# An antibody Fv against a Brochothrix DUF3139 protein

An arginine on a loop marks this site on the DUF3139 domain-containing protein from Brochothrix, beside strands that mix hydrophobic and charged side chains. The structures and binding effects described here may be plausible, but all are computed and none is measured.

Target: MDNKIKVSVLIMLMVLSYLYFFKFHEYEAMKEINRTIVKQGLHRNDILRQTKLKKDRNRDVYYSEIIFKDDVNTVYTYFYSHSRKAVPFQISITSFNSKNKSPKHSSIYDIKKSLLNNDILY

Starting Fv: VH: QVQLVQSGAEVKKPGSSVKVSCKASGGTLTGYEVSWVRQAPGQGLEYLGWIYPLLDSIKYNEKFKGRVTITADKSTSTAYMELSSLRSEDTAVYYCARTYESPLFGDVDYYWGQGTMVTVSS VL: DVVMTQSPLSLPVTLGQPASISCRSSQSLVDDDGDNLLYWFQQRPGQSPRRLIYKGSNRASGVPDRFSGSGSGTDFTLKISRVEAEDVGVYYCMQDLKNPYTFGQGTKLEIK

This is the structural model for those sequences.
Amino acid sequence: MDNKIKVSVLIMLMVLSYLYFFKFHEYEAMKEINRTIVKQGLHRNDILRQTKLKKDRNRDVYYSEIIFKDDVNTVYTYFYSHSRKAVPFQISITSFNSKNKSPKHSSIYDIKKSLLNNDILY
Amino acid sequence: QVQLVQSGAEVKKPGSSVKVSCKASGGTLTGYEVSWVRQAPGQGLEYLGWIYPLLDSIKYNEKFKGRVTITADKSTSTAYMELSSLRSEDTAVYYCARTYESPLFGDVDYYWGQGTMVTVSS
Amino acid sequence: DVVMTQSPLSLPVTLGQPASISCRSSQSLVDDDGDNLLYWFQQRPGQSPRRLIYKGSNRASGVPDRFSGSGSGTDFTLKISRVEAEDVGVYYCMQDLKNPYTFGQGTKLEIK
Repeated sequence: MDNKIKVSVLIMLMVLSYLYFFKFHEYEAMKEINRTIVKQGLHRNDILRQTKLKKDRNRDVYYSEIIFKDDVNTVYTYFYSHSRKAVPFQISITSFNSKNKSPKHSSIYDIKKSLLNNDILY
Repeated sequence: QVQLVQSGAEVKKPGSSVKVSCKASGGTLTGYEVSWVRQAPGQGLEYLGWIYPLLDSIKYNEKFKGRVTITADKSTSTAYMELSSLRSEDTAVYYCARTYESPLFGDVDYYWGQGTMVTVSS
Repeated sequence: DVVMTQSPLSLPVTLGQPASISCRSSQSLVDDDGDNLLYWFQQRPGQSPRRLIYKGSNRASGVPDRFSGSGSGTDFTLKISRVEAEDVGVYYCMQDLKNPYTFGQGTKLEIK
């Protein structure tokens, strides 16, 4: 086997492994965020706007921001972390209302009740 | 309206420690980044670190080489900054600041505490 | 650390006249989304700082429209179109792209 071919195969395997790692984590993050939205009693048809999935390297999380059609003055931020597998979970949610009013959809304790009776602390 | 209320002024001896508190009144610290900044008399602003309590994420300015410890108590909406091995050059006003930024709203929440004077003298 | 350099450090201005403060960073402040992570703060005498401008050019809520920010990459400018007496204080630029967050030295604005 030519040494140039061996080096090229090694480089290709490293690139494929890198792509697989990132795609798997992105897929898992989106899956769990969508599952959480459903558990909140919401559907993708209820979404007015949503940012694409972003990675915050400083906080080591993936996140997406969502505005729902029935709560247009509130931004909900869904955080997902692979490295935070301690009970209660990988998903954290917060909200910001531009009129200083309570969010229409609970972003903290209702998810705690919805996902598991005692596993999720907002 | 949200206010960040800090603990009172302190006079400390070199080599001791100080712990400054920052309590959110009329709001919460959950879902917000809380930063600590100091200002020596007649000088500019210097960053110490931040905490994001929702995610238990913390970053420090390495200039302080482990002398600074930042914590938060989500149940009391209070953040803390402890600075150890105090020196005379640590004499400063210490500020906490709460910040929120949303790509979807663009409006940024950036409230500062009233400041806490820490005086280090023999 | 990202070094933030302001000029001038002292800025005496006649009431009603424009003022301009420059901030230069030792490296680009553009993030992965194309935003300039550069902020301007005002500190009036004896008060806590207050944010004026976020992400290079966006005026924070409640900030008068006579304040504007411009620039990109490494060079940024804060402008006050007509200086008022309440504008006296020290102005700081800050970056939050890289840890630690760093401030410029400050520009003291005074009325002549």

Antibody residues carry HC or LC for the heavy or light chain, and unprefixed residues belong to the target. Numbering is sequential along each chain. Each design modifies the best one so far, called the template.

The arginine is R59, initially surrounded by HC W50, HC Y52, HC L55 and HC S57 of CDR-H2. CDR-H3 reaches across E65, I67, V75 and F96, while LC D33 forms a salt bridge with K54.

## The rim at CDR-H1 and the light chain

The HC T30V replacement is predicted to spare affinity. This CDR-H1 threonine has no steady partner, and the similarly sized valine only grazes T94. The template stays.

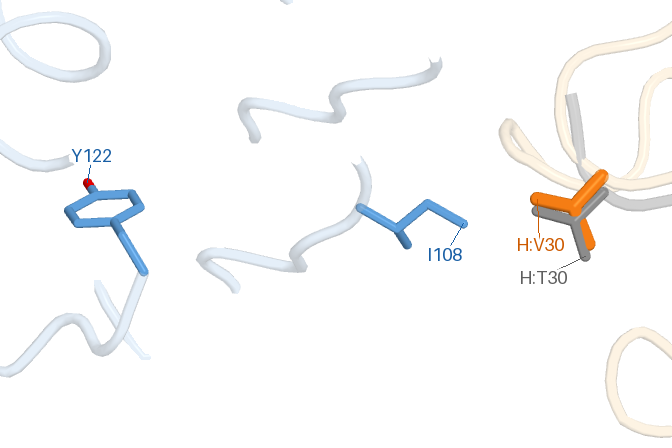
HC T30V near I108 and Y122, with the old side chain gray, the new one orange and target residues blue. The close-ups each come from a single predicted structure, whose polar contacts are dashed; the discussion ignores those that don't recur across predictions.

The computed outcome of LC L37G with LC K98Q is an essentially unchanged complex. These positions, in CDR-L1 and CDR-L3, make no lasting target contact before or after, and neither replacement is kept.

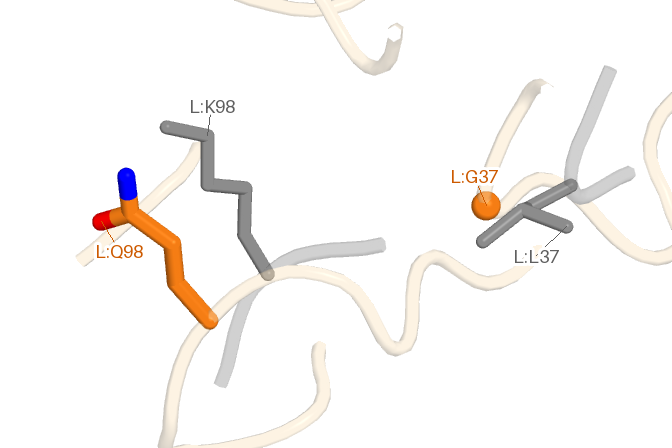
LC L37G and LC K98Q, with no target residue near enough to draw.

## Across the strands

When HC F105I enters the template, predicted binding improves. The CDR-H3 phenylalanine spreads over I67, N73, T74, V75 and F96, whereas isoleucine rests on just V75 and F96, and HC P103 loses its packing against E65. Lost contacts hardly explain a gain, though a compact, branched side chain may let the loop sit more comfortably. This design becomes the template.

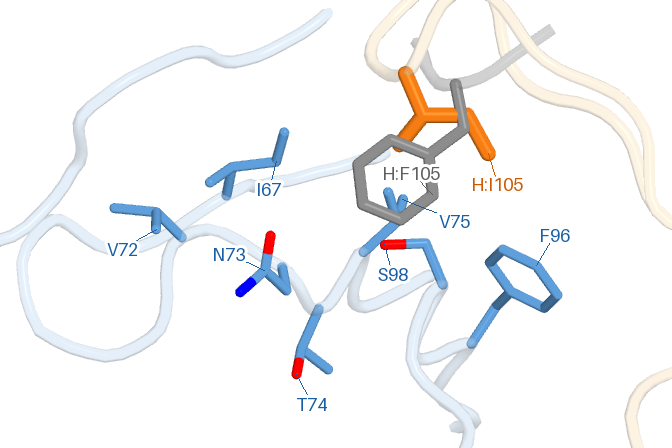
HC F105I among I67, N73, T74, V75 and F96.

Together, HC L54F and HC L104T severely compromise predicted affinity and are dropped. In the template, HC L54 of CDR-H2 lies against F79, S92 and T94. HC L104 of CDR-H3 nestles among T51, E65, I66, I67 and V75, with a backbone hydrogen bond to R49. The variant cannot be placed reliably, so its contacts are unknown. Phenylalanine might crowd the first patch, or the short, polar threonine might underfill the second.

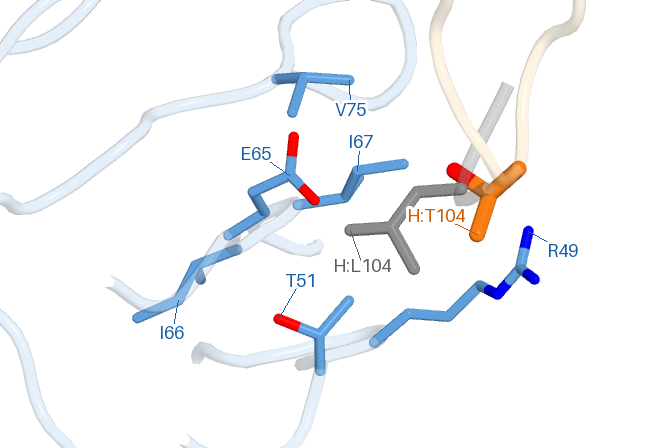
HC L104T laid onto the template's pose, beside R49, T51, E65, I66, I67 and V75.

## CDR-H2 and the arginine loop

Combining HC L55F, HC D56E and LC L97W leaves the modelled complex about as stable as before. Phenylalanine takes over the leucine's contacts with R59, V61 and F79, while neither acid at HC 56 engages the target. The CDR-L3 tryptophan reaches R57, where leucine had no partner, but the set brings no net benefit and is not adopted.

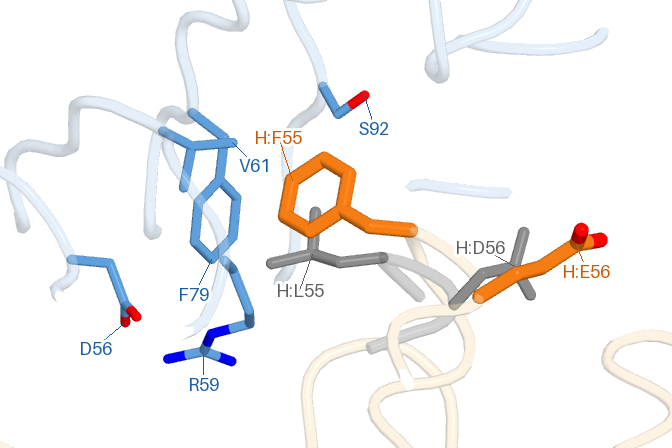
HC L55F and HC D56E near the target's D56, R59, V61, F79 and S92.

When HC L55F is introduced alone, predicted binding is again essentially unchanged. The ring keeps R59, V61 and F79 and adds V87, suggesting that this patch accepts either hydrophobic side chain. The template retains leucine.

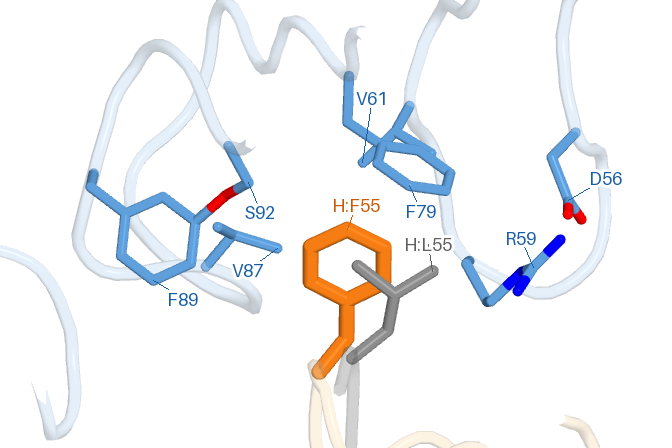
HC L55F with R59, V61, F79 and V87.

The HC Y52W and HC S57Y pair lowers predicted affinity and is set aside. At HC 52, tryptophan adds R59 and V61 to the tyrosine's contact with F79. At HC 57, tyrosine leans on R59, where serine only brushed N58 and R59. However, HC L55 loses R59 and F79, so the larger rings may be displacing a useful neighbour. Renewed packing between HC P103 and E65 evidently does not compensate.

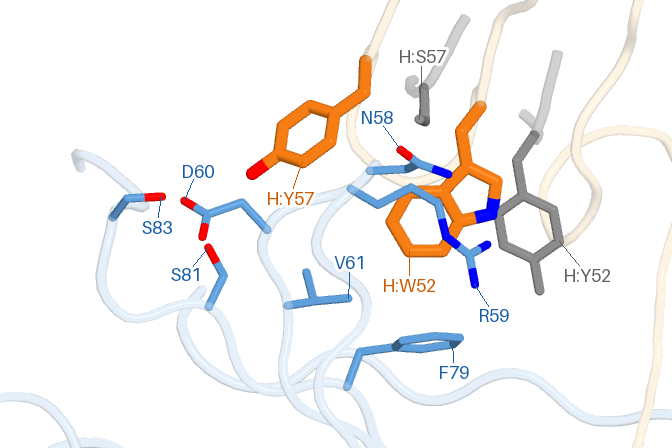
HC Y52W and HC S57Y around N58, R59, V61 and F79.

## CDR-H1 and the surrounding loops

The expected outcome of HC T30I is a complex of much the same stability. Threonine's glancing contact with I108 gives way to an equally faint one with T94, and the template stands.

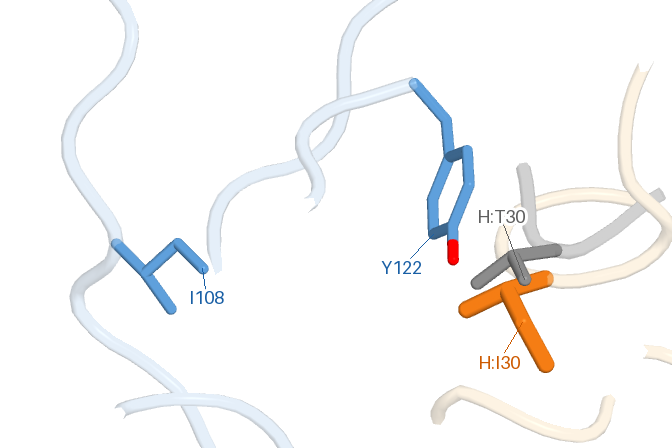
HC T30I beside I108 and Y122.

When HC E33Y, HC L55F and LC D96E go in together, predicted binding improves. The CDR-H1 glutamate has no steady partner, but tyrosine hydrogen-bonds to D56 and R59 and lies against the arginine. That chemistry suits the site, since a hydroxyl can both donate and accept hydrogen bonds while the ring offers arginine a flat surface.

HC F55 adds R84 and S92 to the leucine's contacts, HC L54 lets go of S92 and T94, and LC 96 in CDR-L3 stays off the target. This design alone cannot apportion the gain, and all three replacements join the template.

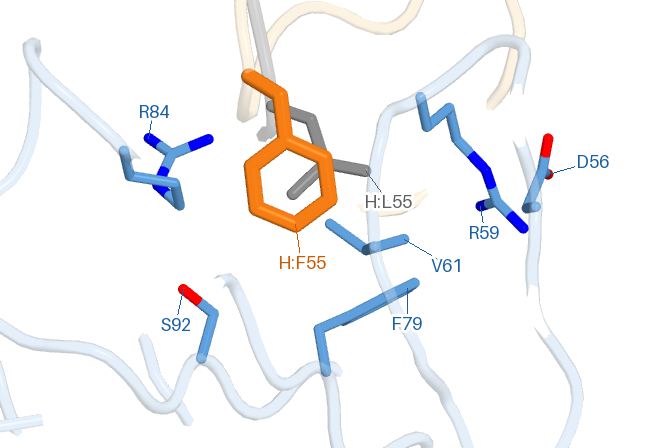
HC L55F with D56, R59, V61, F79, R84 and S92.

The HC T30I and HC P103A pair boosts predicted affinity, and both are carried forward. Isoleucine skims T94, where threonine had no steady contact. In CDR-H3, proline only brushes T51 and E65, whereas alanine makes a backbone hydrogen bond to E65, and contact with V75 passes from HC L104 to HC I105. Removing proline frees a backbone NH and relaxes the loop's geometry. That is a plausible cause, since HC T30I was neutral earlier, but the alanine is not tested alone.

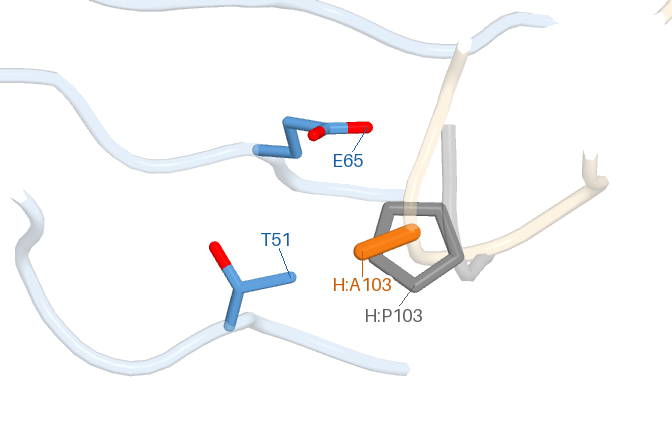
HC P103A next to T51 and E65.

## The heavy-chain loops and their supporting residues

Pairing HC F55W with HC L104N greatly destabilizes the modelled complex, so the template holds. HC F55 had covered R59, V61, F79 and S92, and HC L104 had fitted against R49, T51, E65, I66 and I67. No dependable arrangement emerges for the variant. Tryptophan may be too bulky, or asparagine too polar to replace the leucine.

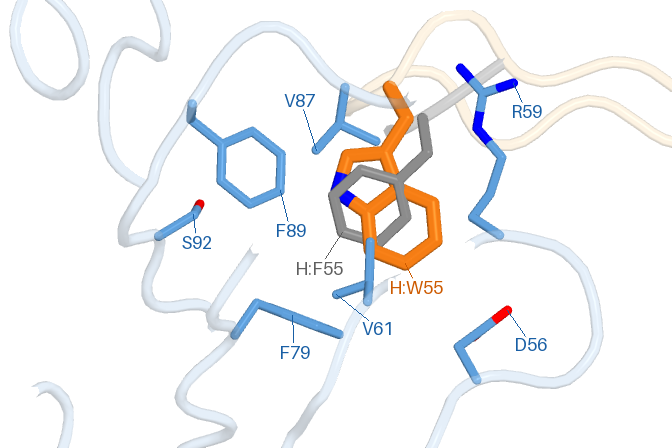
HC F55W with R59, V61, F79, V87 and S92.

When the reversion HC Y33E is made alone, predicted binding weakens. Glutamate loses the hydrogen bonds to D56 and R59 and the packing against the arginine. New contacts elsewhere, HC F55 with V87 and a backbone hydrogen bond between HC L104 and E65, do not make up the difference. This isolates the value of the tyrosine, which stays.

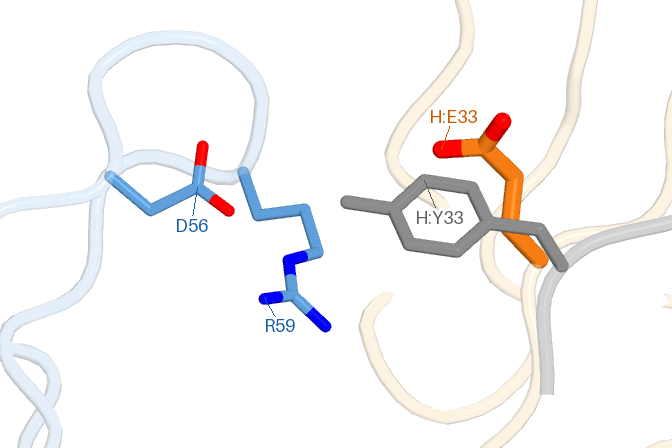
HC Y33E beside D56 and R59.

The HC I58T, HC T99R and LC K98Q replacements are predicted to leave affinity about level. They sit in CDR-H2, CDR-H3 and CDR-L3, yet none engages the target in either form. HC F55 picks up V87 without evident benefit, and the set is not kept.

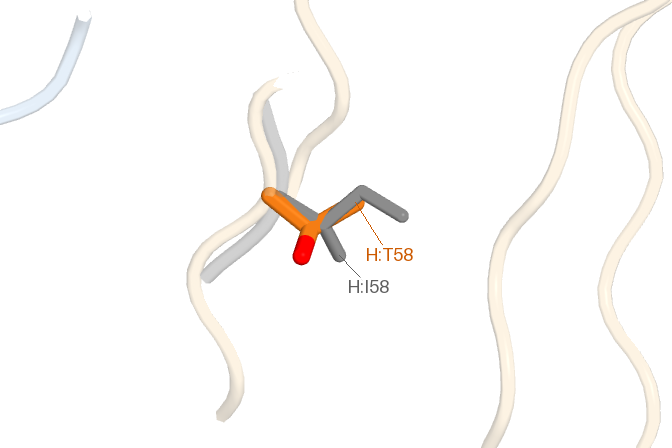
HC I58T, with no target residue close enough to show.

The computed outcome of reverting HC Y33E, HC F55L and HC I105F together is a less stable complex. HC 33 again loses D56 and R59, and HC Y52 loses its hydrogen bond to R59. Leucine at HC 55 keeps R59, V61 and F79 but cedes S92 to HC L54.

Phenylalanine at HC 105 adds I67, N73, T74 and S98, HC L104 gains a backbone hydrogen bond to E65, and LC D32 forms a salt bridge with R57. These additions do not rescue the design, and the missing tyrosine could account for the decline. The template is retained.

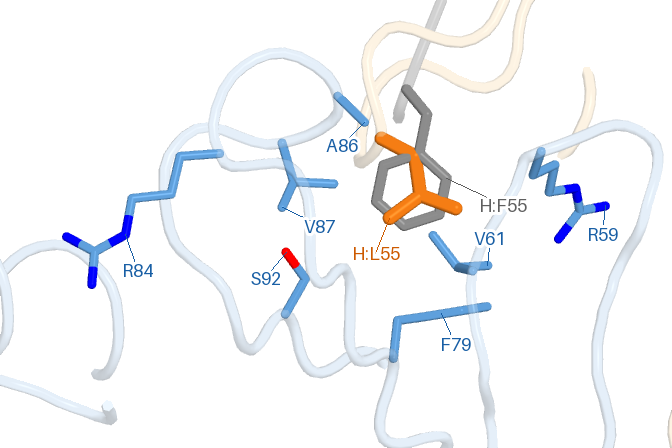
HC F55L among R59, V61, F79 and S92.

When HC I30H, HC S102Y and HC L104Q are introduced, predicted binding weakens sharply and the antibody shifts on the target. Histidine trades a faint contact with T94 for a hydrogen bond to S92 and packing against I108 and K112. Tyrosine at HC 102 abandons the serine's hydrogen bond to E65, bonding to D56 and meeting Y63 and F79. Glutamine engages K54 and E65 but gives up the leucine's hold on R49, T51, I66 and I67.

HC Y100 gains T77, T94 and S95, while packing is lost between HC Y32 and F96, HC Y33 and R59, and HC W50 and N58. The new hydrogen bonds seem a poor exchange for the earlier fit, although no single replacement can be blamed. None is kept.

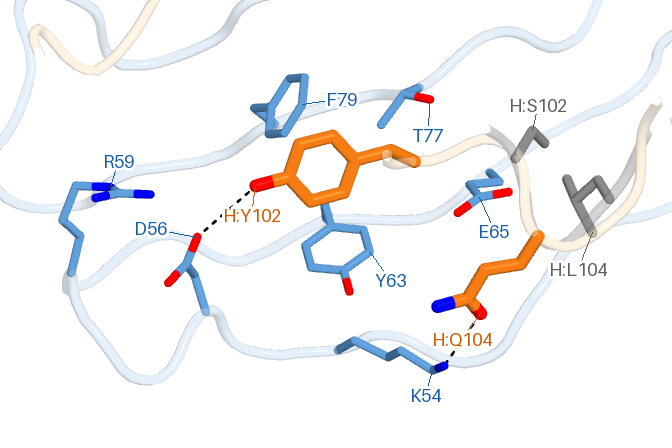
HC L104Q and HC S102Y, with the old binder laid onto the new pose, near K54, D56, Y63, E65 and F79.

## The whole interface

The best design carries HC T30I, HC E33Y, HC L55F, HC P103A, HC F105I and LC D96E. It is predicted to bind far better than the start, with moderate confidence in the modelled interface.

Final Fv: VH: QVQLVQSGAEVKKPGSSVKVSCKASGGTLIGYYVSWVRQAPGQGLEYLGWIYPLFDSIKYNEKFKGRVTITADKSTSTAYMELSSLRSEDTAVYYCARTYESALIGDVDYYWGQGTMVTVSS VL: DVVMTQSPLSLPVTLGQPASISCRSSQSLVDDDGDNLLYWFQQRPGQSPRRLIYKGSNRASGVPDRFSGSGSGTDFTLKISRVEAEDVGVYYCMQELKNPYTFGQGTKLEIK

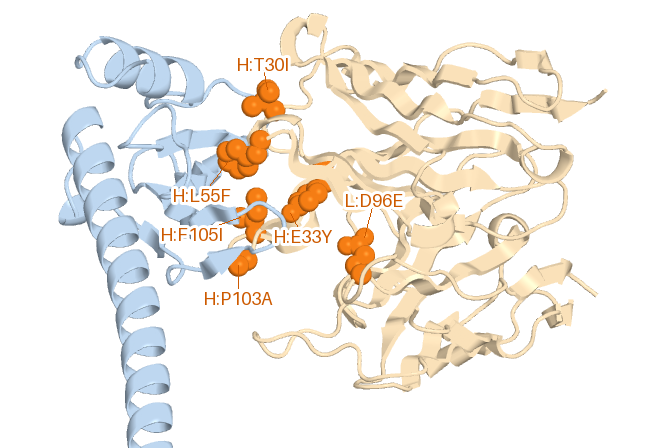
The final complex, with the target pale blue, the antibody pale orange and side chains that differ from the start as orange spheres.

The predictions favor an interface carried by the heavy chain, supported by the salt bridge between LC D33 and K54. Around R59 they favor tyrosine at HC 33, bonded to both D56 and the arginine, alongside the retained HC W50, HC Y52 and small HC S57. HC L54 meets F79, and HC 55 accepts leucine or phenylalanine against V61 and F79.

On the strands, the favored design has HC S102 and HC A103 hydrogen-bonding to E65, leucine at HC 104 against T51 and I67, and isoleucine in preference to phenylalanine at HC 105, over V75 and F96. HC Y32, HC Y100 and HC D109 also border F96.

The predictions argue against enlarging HC 52 and HC 57 together, and they suggest avoiding polar side chains at HC 104: every design with one fares far worse, though each carries other replacements too. Changes confined to positions with little or no target contact are expected to offer little.